Engineer: The target is the TIGR03086 family metal-binding protein from Sphaerisporangium aureirubrum.

Target sequence: TVTSLRPVWREVLAASYRALESSVAGVRDGQWDNGTPCSEWTVTQVVQHAAGDQLGYAMMLGVGSGPAYDPFSPSGVVDGTAAELVKDAVERAAAAWAAVSDDTETVATPLPHGDLPTSVAAVMCALDAAVHAWDIAIATGRPSPLDDELAGHLLTAARGIVEPLRQWGAYAPVVEA

Starting minibinder: DDDDENEEAREELIEVMEALFEFLKKVEENDDLTEKEKKQILFFFRSFLRFLARIFKEIGGDDEEVDALMEYL

Modelled complex:
């Protein structure tokens, strides 16, 4: 439930961000154009997408103006390096989440659901980072960055968000169209 | 009793994956969402389902069970 997520969501975010940065740091020069498990995207494109999503979360929390590109149409070409792109995005997103007080009940998100309970939004943001850390590691022949502790946190988080998402899709008919 | 514990975890993972699949079907059918919004939601949760399928296989899950669920997507 959302209540069970409140004591751990900051740890889940921090672990997910470490995983993402670690996976990106492990990419070797010849691997940036490798395909990934993420649809038709190369490693560079996955990095652009993941960084863009984090910048979007940061913007909705009041930090920065979001990505300068559409994260769902990543070009595969980065000004500077992909490592610098993701480092900047994680720093901004981490700062944004650090500024959210423990008393904040809901936060704005870039998701079409609108505002979500703080712990649910944070966990969805963390899952985004962790999933793409995994995609990058697999694409580059590295071990999964998801150790037992992180995988346990993410599975607990997944259980906690399923019922809110099911309720949103199943029980809240759209009456304001 | 390791097999019993893993069996319970596998069953729980399947239930989570099925619930997410049902959610994604409702997203696809939701006329109040723009096509861009649908693509964003579907992309993230399909990626998350691939992650959960990986965990399921690591704890002894049957490849055919995962493949059948993922084909439905």

Analyst: All structures and binding outcomes here are predicted from modelled complexes, not measured.

Engineer: Would swapping the binder's glutamate 58 to valine, in helix 2, beat the starting template?

Analyst: Probably not; they are predicted to be even. Neither side chain holds a steady target contact, so the template stays.

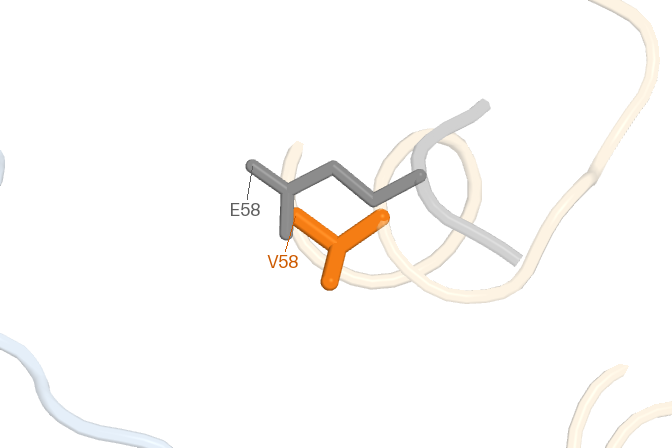
Glutamate 58 to valine, with old side chain gray and new orange; target residues, blue in close-ups, are too distant to appear. Each close-up shows one of several predicted models, with close polar atoms joined by dashes; the discussion ignores those that don't recur across predictions.

Engineer: Suppose we swap phenylalanine 43 to isoleucine, in helix 2. Does binding suffer?

Analyst: No, it is predicted to hold. The ring packs against the target's Cys38, Trp41, His49, Phe72 and His132, while isoleucine reaches only Trp41. The contacts don't explain why this costs so little.

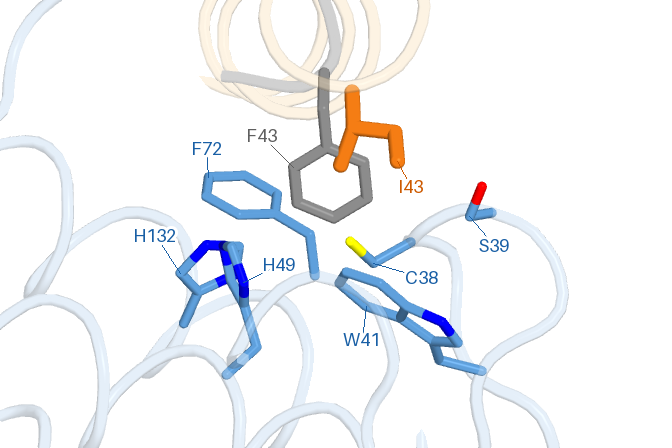
Phenylalanine 43 to isoleucine, beside target Trp41, His49 and Phe72.

Engineer: What is expected from glutamate 12 to glutamine and glutamate 22 to glutamine, in helix 1, plus glutamine 40 to methionine, in helix 2?

Analyst: Likely comparable binding. Gln12 loses the salt bridge to target Arg159 but still packs there, suggesting the charge is dispensable. Position 22 makes no steady contact, and Met40 rests on target Phe72 as glutamine does.

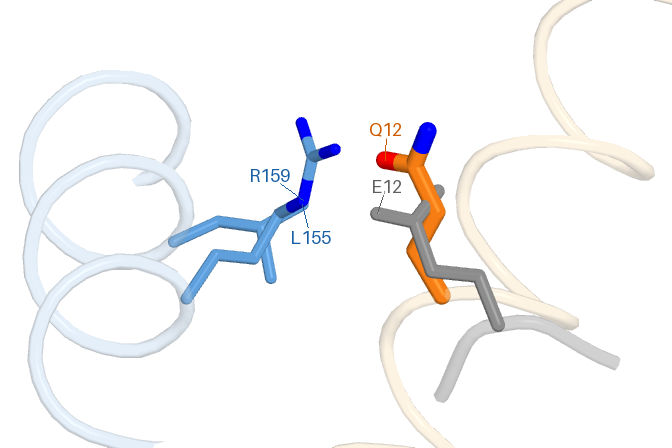
Glutamate 12 to glutamine, near target Leu155 and Arg159.

Engineer: Would aspartate 32 to serine, in the loop, with phenylalanine 43 to isoleucine beat the template?

Analyst: Probably not; the prediction is a tie. Position 32 only grazes the target either way. Ile43 keeps target Trp41 and Phe72, giving up the ring's other partners.

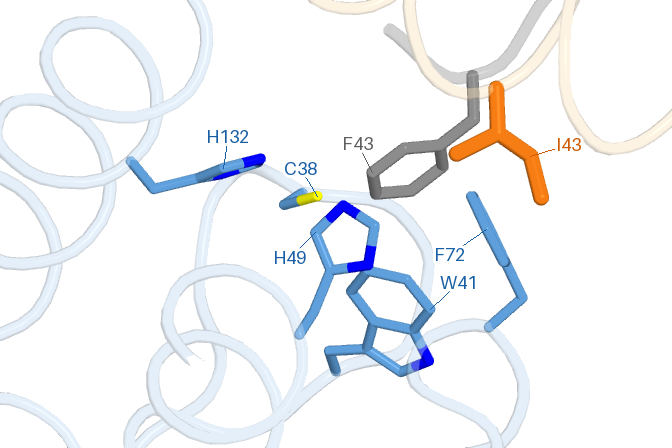
Phenylalanine 43 to isoleucine, among target Cys38, Trp41, Phe72 and His132.

Engineer: Suppose we try glutamate 12 to aspartate and asparagine 30 to glutamine. Is it a poorer binder?

Analyst: No, it is modelled as about equal. The shorter acid preserves the salt bridge to target Arg159, and Gln30, in the loop, merely brushes target Ala172.

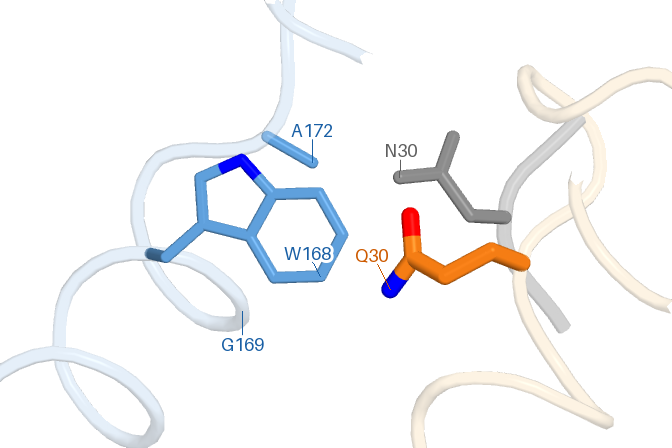
Asparagine 30 to glutamine, near target Trp168 and Ala172.

Engineer: What about phenylalanine 23 to methionine, in helix 1, with glutamate 37 to glutamine and phenylalanine 43 to tyrosine, in helix 2?

Analyst: Likely comparable binding. Met23 keeps target Leu165 and trades Trp168 for Gly169, while position 37 stays peripheral. Tyr43 retains the ring's packing and hydrogen-bonds to target His132, but the binder's Phe44 and Phe45 lose contacts, perhaps offsetting that. We keep the starting template.

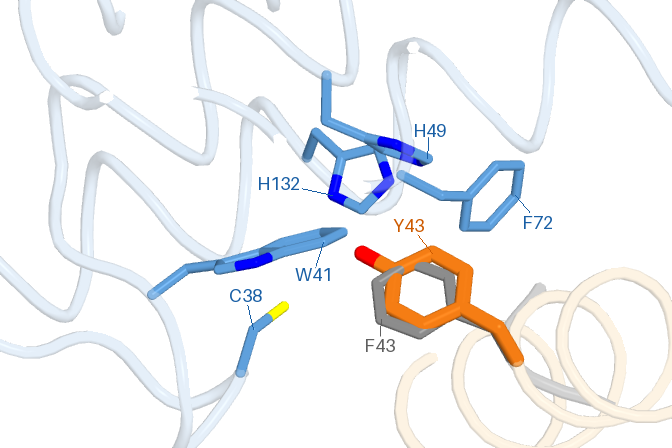
Phenylalanine 43 to tyrosine, beside target His49 and His132.

Engineer: Would leucine 33 to isoleucine, glutamate 37 to alanine and phenylalanine 48 to lysine beat it?

Analyst: Probably not; predicted binding falls short, and no reliable pose emerges. In the template, Leu33 rests on target Trp168, and helix 2's Phe48 on Leu127 and Ala158. Putting a charge against that nonpolar surface is a plausible cause, though no swap is isolated.

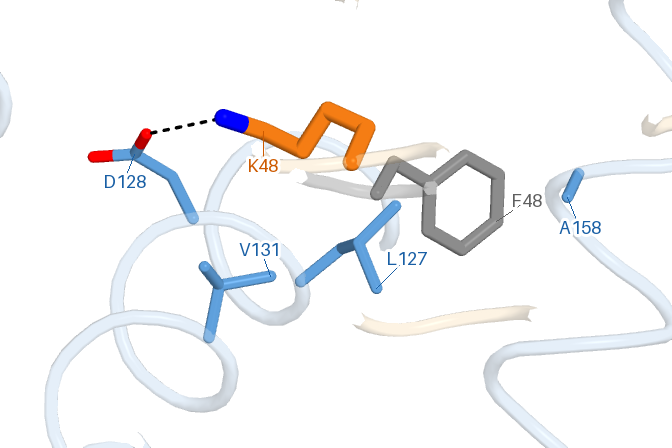
Phenylalanine 48 to lysine, with target Leu127, Asp128 and Ala158.

Engineer: Suppose we combine phenylalanine 23 to methionine, glutamine 40 to arginine and phenylalanine 51 to leucine. Does binding weaken?

Analyst: No, it is predicted to strengthen, making this the new template. The pose shifts. Arg40 keeps target Phe72 and adds a salt bridge to Asp70. Leu51, in helix 2, keeps target Leu146 and Leu154 and also reaches Leu127, Ala130 and Val131, so the smaller side chain may nest better. Met23 hardly meets target Leu165. The credit belongs to the set.

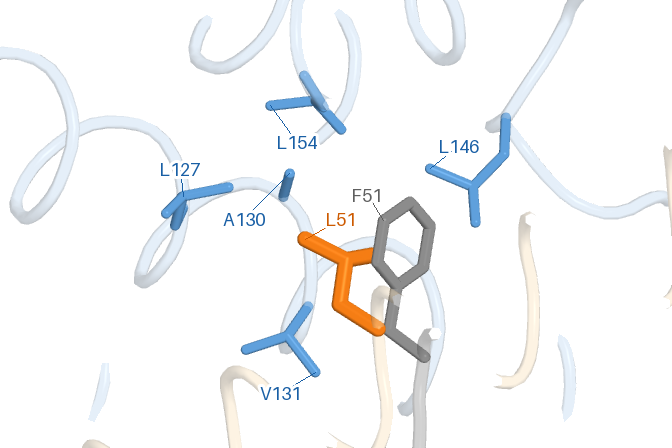
Phenylalanine 51 to leucine, among target Leu127, Val131, Leu146 and Leu154.

Engineer: What is expected from glutamate 58 to valine with isoleucine 59 to phenylalanine, late in helix 2?

Analyst: Likely improved binding, and both carry forward. Where glutamate only skims the target, Val58 packs on Leu146 and Ala151. Phe59 reaches target Ala151 and Leu155, whereas isoleucine has no steady partner. Together they seem to extend the hydrophobic interface.

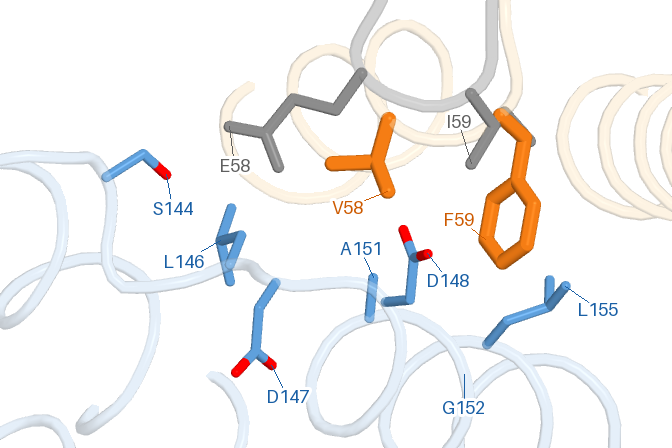
Glutamate 58 to valine and isoleucine 59 to phenylalanine, near target Leu146, Ala151 and Leu155.

Engineer: Would phenylalanine 43 to isoleucine with valine 58 to threonine beat that template?

Analyst: Probably not; it is predicted to fall far short. Ile43 holds only target Trp41, Thr58 loses Leu146, and the binder's Ile55 leaves target Ala151. Ile43 is tolerated in the starting design, so loosening both sites together, or the shifted pose, may matter.

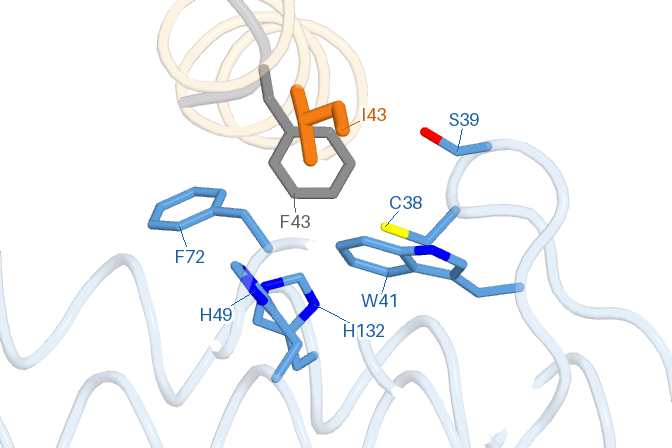
Phenylalanine 43 to isoleucine, facing target Trp41, His49 and Phe72.

Engineer: Suppose we swap phenylalanine 45 to histidine and valine 58 to methionine. Does binding suffer?

Analyst: No, it is expected to stay level. His45 gives up target Trp168 and just grazes His113. Met58 keeps valine's partners and adds target Asp147, while the binder's Glu15 pairs with target Arg166. Gains and losses may cancel.

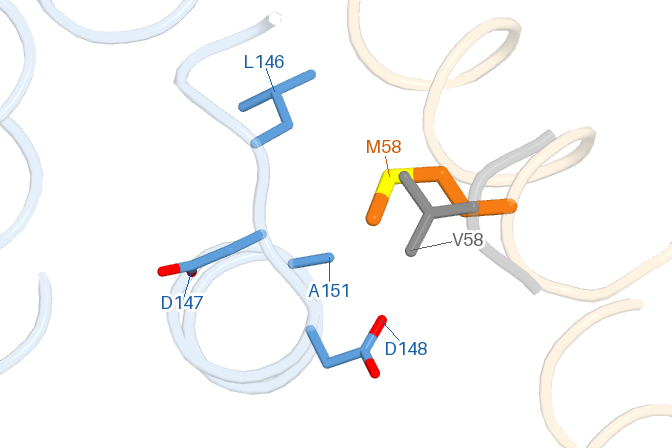
Valine 58 to methionine, beside target Leu146, Asp147 and Ala151.

Engineer: And phenylalanine 43 to tryptophan with valine 58 to asparagine?

Analyst: Likely comparable binding. Trp43 preserves the aromatic packing and hydrogen-bonds to target His49. Asn58 keeps target Ala151 and hydrogen-bonds to Asp148 and the Leu146 backbone, so a polar residue seems acceptable there when it finds partners.

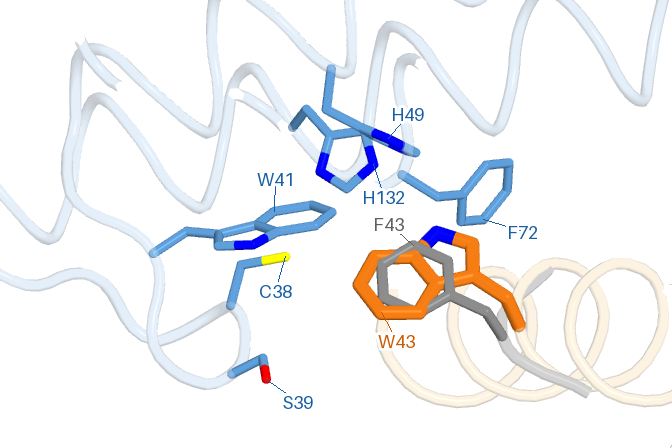
Phenylalanine 43 to tryptophan, beside target Trp41 and His49.

Engineer: Would lysine 26 to methionine, in helix 1, beat the template?

Analyst: Probably not; they are modelled as even. Lysine has no steady partner, and methionine's new contact with target Gly169 is apparently too minor to matter.

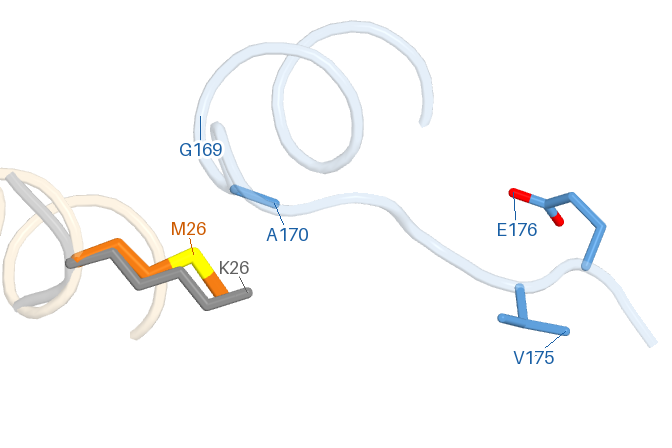
Lysine 26 to methionine, near target Gly169 and Ala170.

Engineer: Suppose we swap phenylalanine 48 to proline. Is it a poorer binder?

Analyst: No, it is predicted to be about as good. Both pack on target Met124 and Leu127, so a nonpolar side chain may suffice. Proline usually strains a helix, though, so I read this cautiously. The template keeps Phe48.

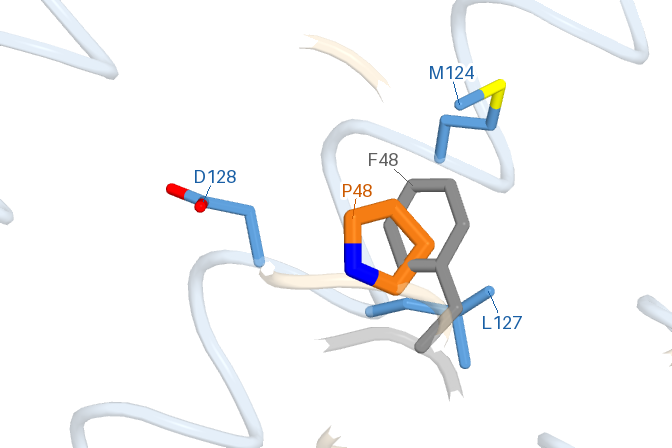
Phenylalanine 48 to proline, against target Met124 and Leu127.

Engineer: What is expected from isoleucine 41 to threonine, early in helix 2?

Analyst: Likely improved binding, so it joins the template. Both side chains pack on target Pro112, but the pose shifts. The binder's Ala9 and Ala19 reach target Leu155 and Leu165, and Met23 gains a backbone hydrogen bond to His113. The smaller residue may let helix 1 settle closer.

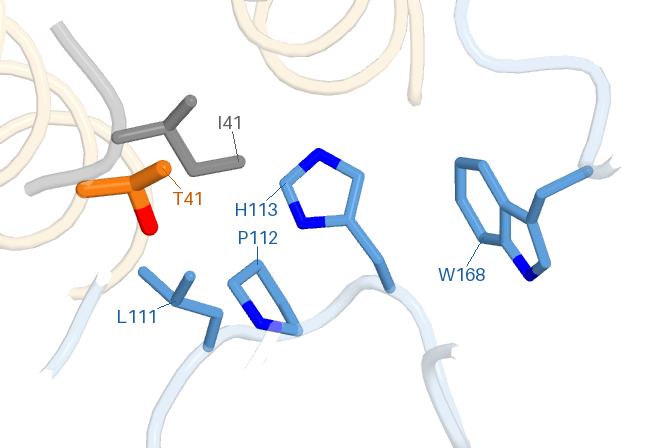
Isoleucine 41 to threonine, beside target Leu111, Pro112 and His113.

Engineer: Would glutamate 12 to threonine with lysine 26 to histidine beat that?

Analyst: Most likely, yes; predicted binding improves, and both carry forward. Thr12 packs on target Arg159 without the salt bridge, and position 26 moves from grazing target Gly169 and Ala172 to grazing Trp168. The binder's Phe48 gains target Leu111, but other packing is lost, so the contacts give no clear explanation.

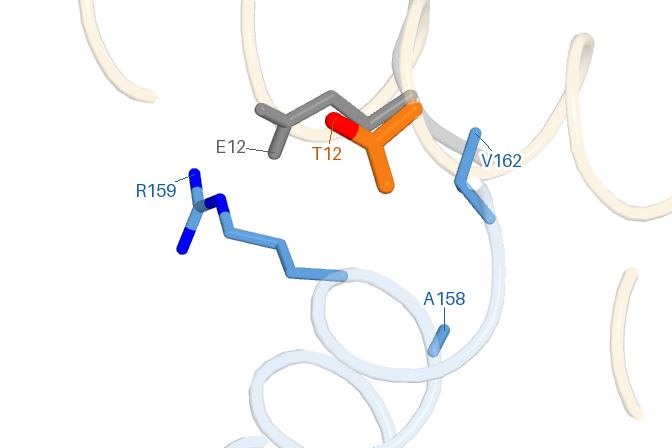
Glutamate 12 to threonine, near target Arg159 and Val162.

Engineer: Suppose we swap aspartate 2 to lysine, in helix 1, and arginine 54 to alanine, in helix 2. Does binding weaken?

Analyst: Yes, it is predicted to, so the template stays. Position 2 has no steady contact either way. Arginine's long chain lies on target Trp134 and Leu146, while alanine keeps only Trp134. The binder's Met23 also loses target His113, and Glu15 its bridge to Arg166. Shortening Arg54 is the likelier cause, though it isn't isolated.

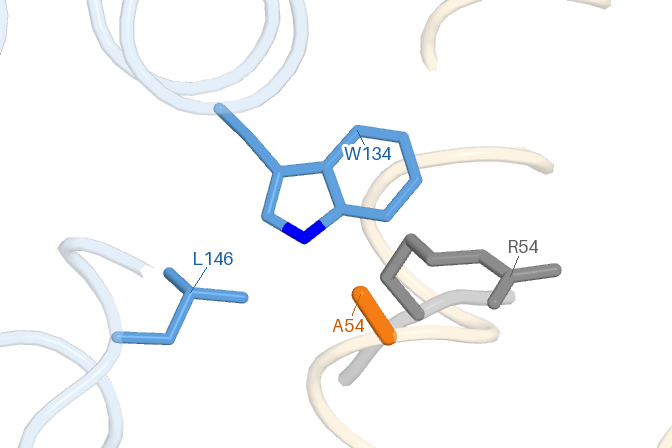
Arginine 54 to alanine, beside target Trp134 and Leu146.

Engineer: Which design is best overall?

Analyst: The template carrying Thr12, Met23, His26, Arg40, Thr41, Leu51, Val58 and Phe59. It is predicted to bind far better than the start, with a confidently modelled interface.

Final sequence: DDDDENEEARETLIEVMEALFEMLKHVEENDDLTEKEKKRTLFFFRSFLRLLARIFKVFGGDDEEVDALMEYL

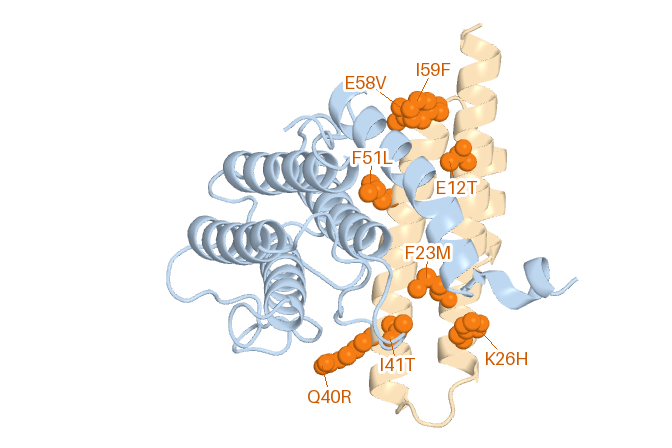
The final complex, with target pale blue, binder pale orange and changed side chains as orange spheres.

Engineer: What does this target want from a binder?

Analyst: The predictions favor a hydrophobic face on helix 2. The binder's Phe44, Phe45 and Phe48 gather around target Leu111, Leu51 nests among Leu127, Val131 and Leu146, and Ile55 and Phe59 extend the face to Leu154 and Leu155. An aromatic at 43 suits target Trp41, His49 and Phe72, and threonine is favored over isoleucine at 41.

Arginines flank that face, with Arg40 pairing with target Asp70, Arg50 with Asp135, and Arg54 lying on Trp134. On helix 1, Met23 packs around target His113 and Glu15 pairs with Arg166, while position 12 needs no charge.

The predictions argue against lysine at 48, alanine at 54, and isoleucine at 43 together with threonine at 58, though each warning comes from combined swaps. Extra hydrogen bonds at 43 and 58 bring no predicted gain in the combinations tried.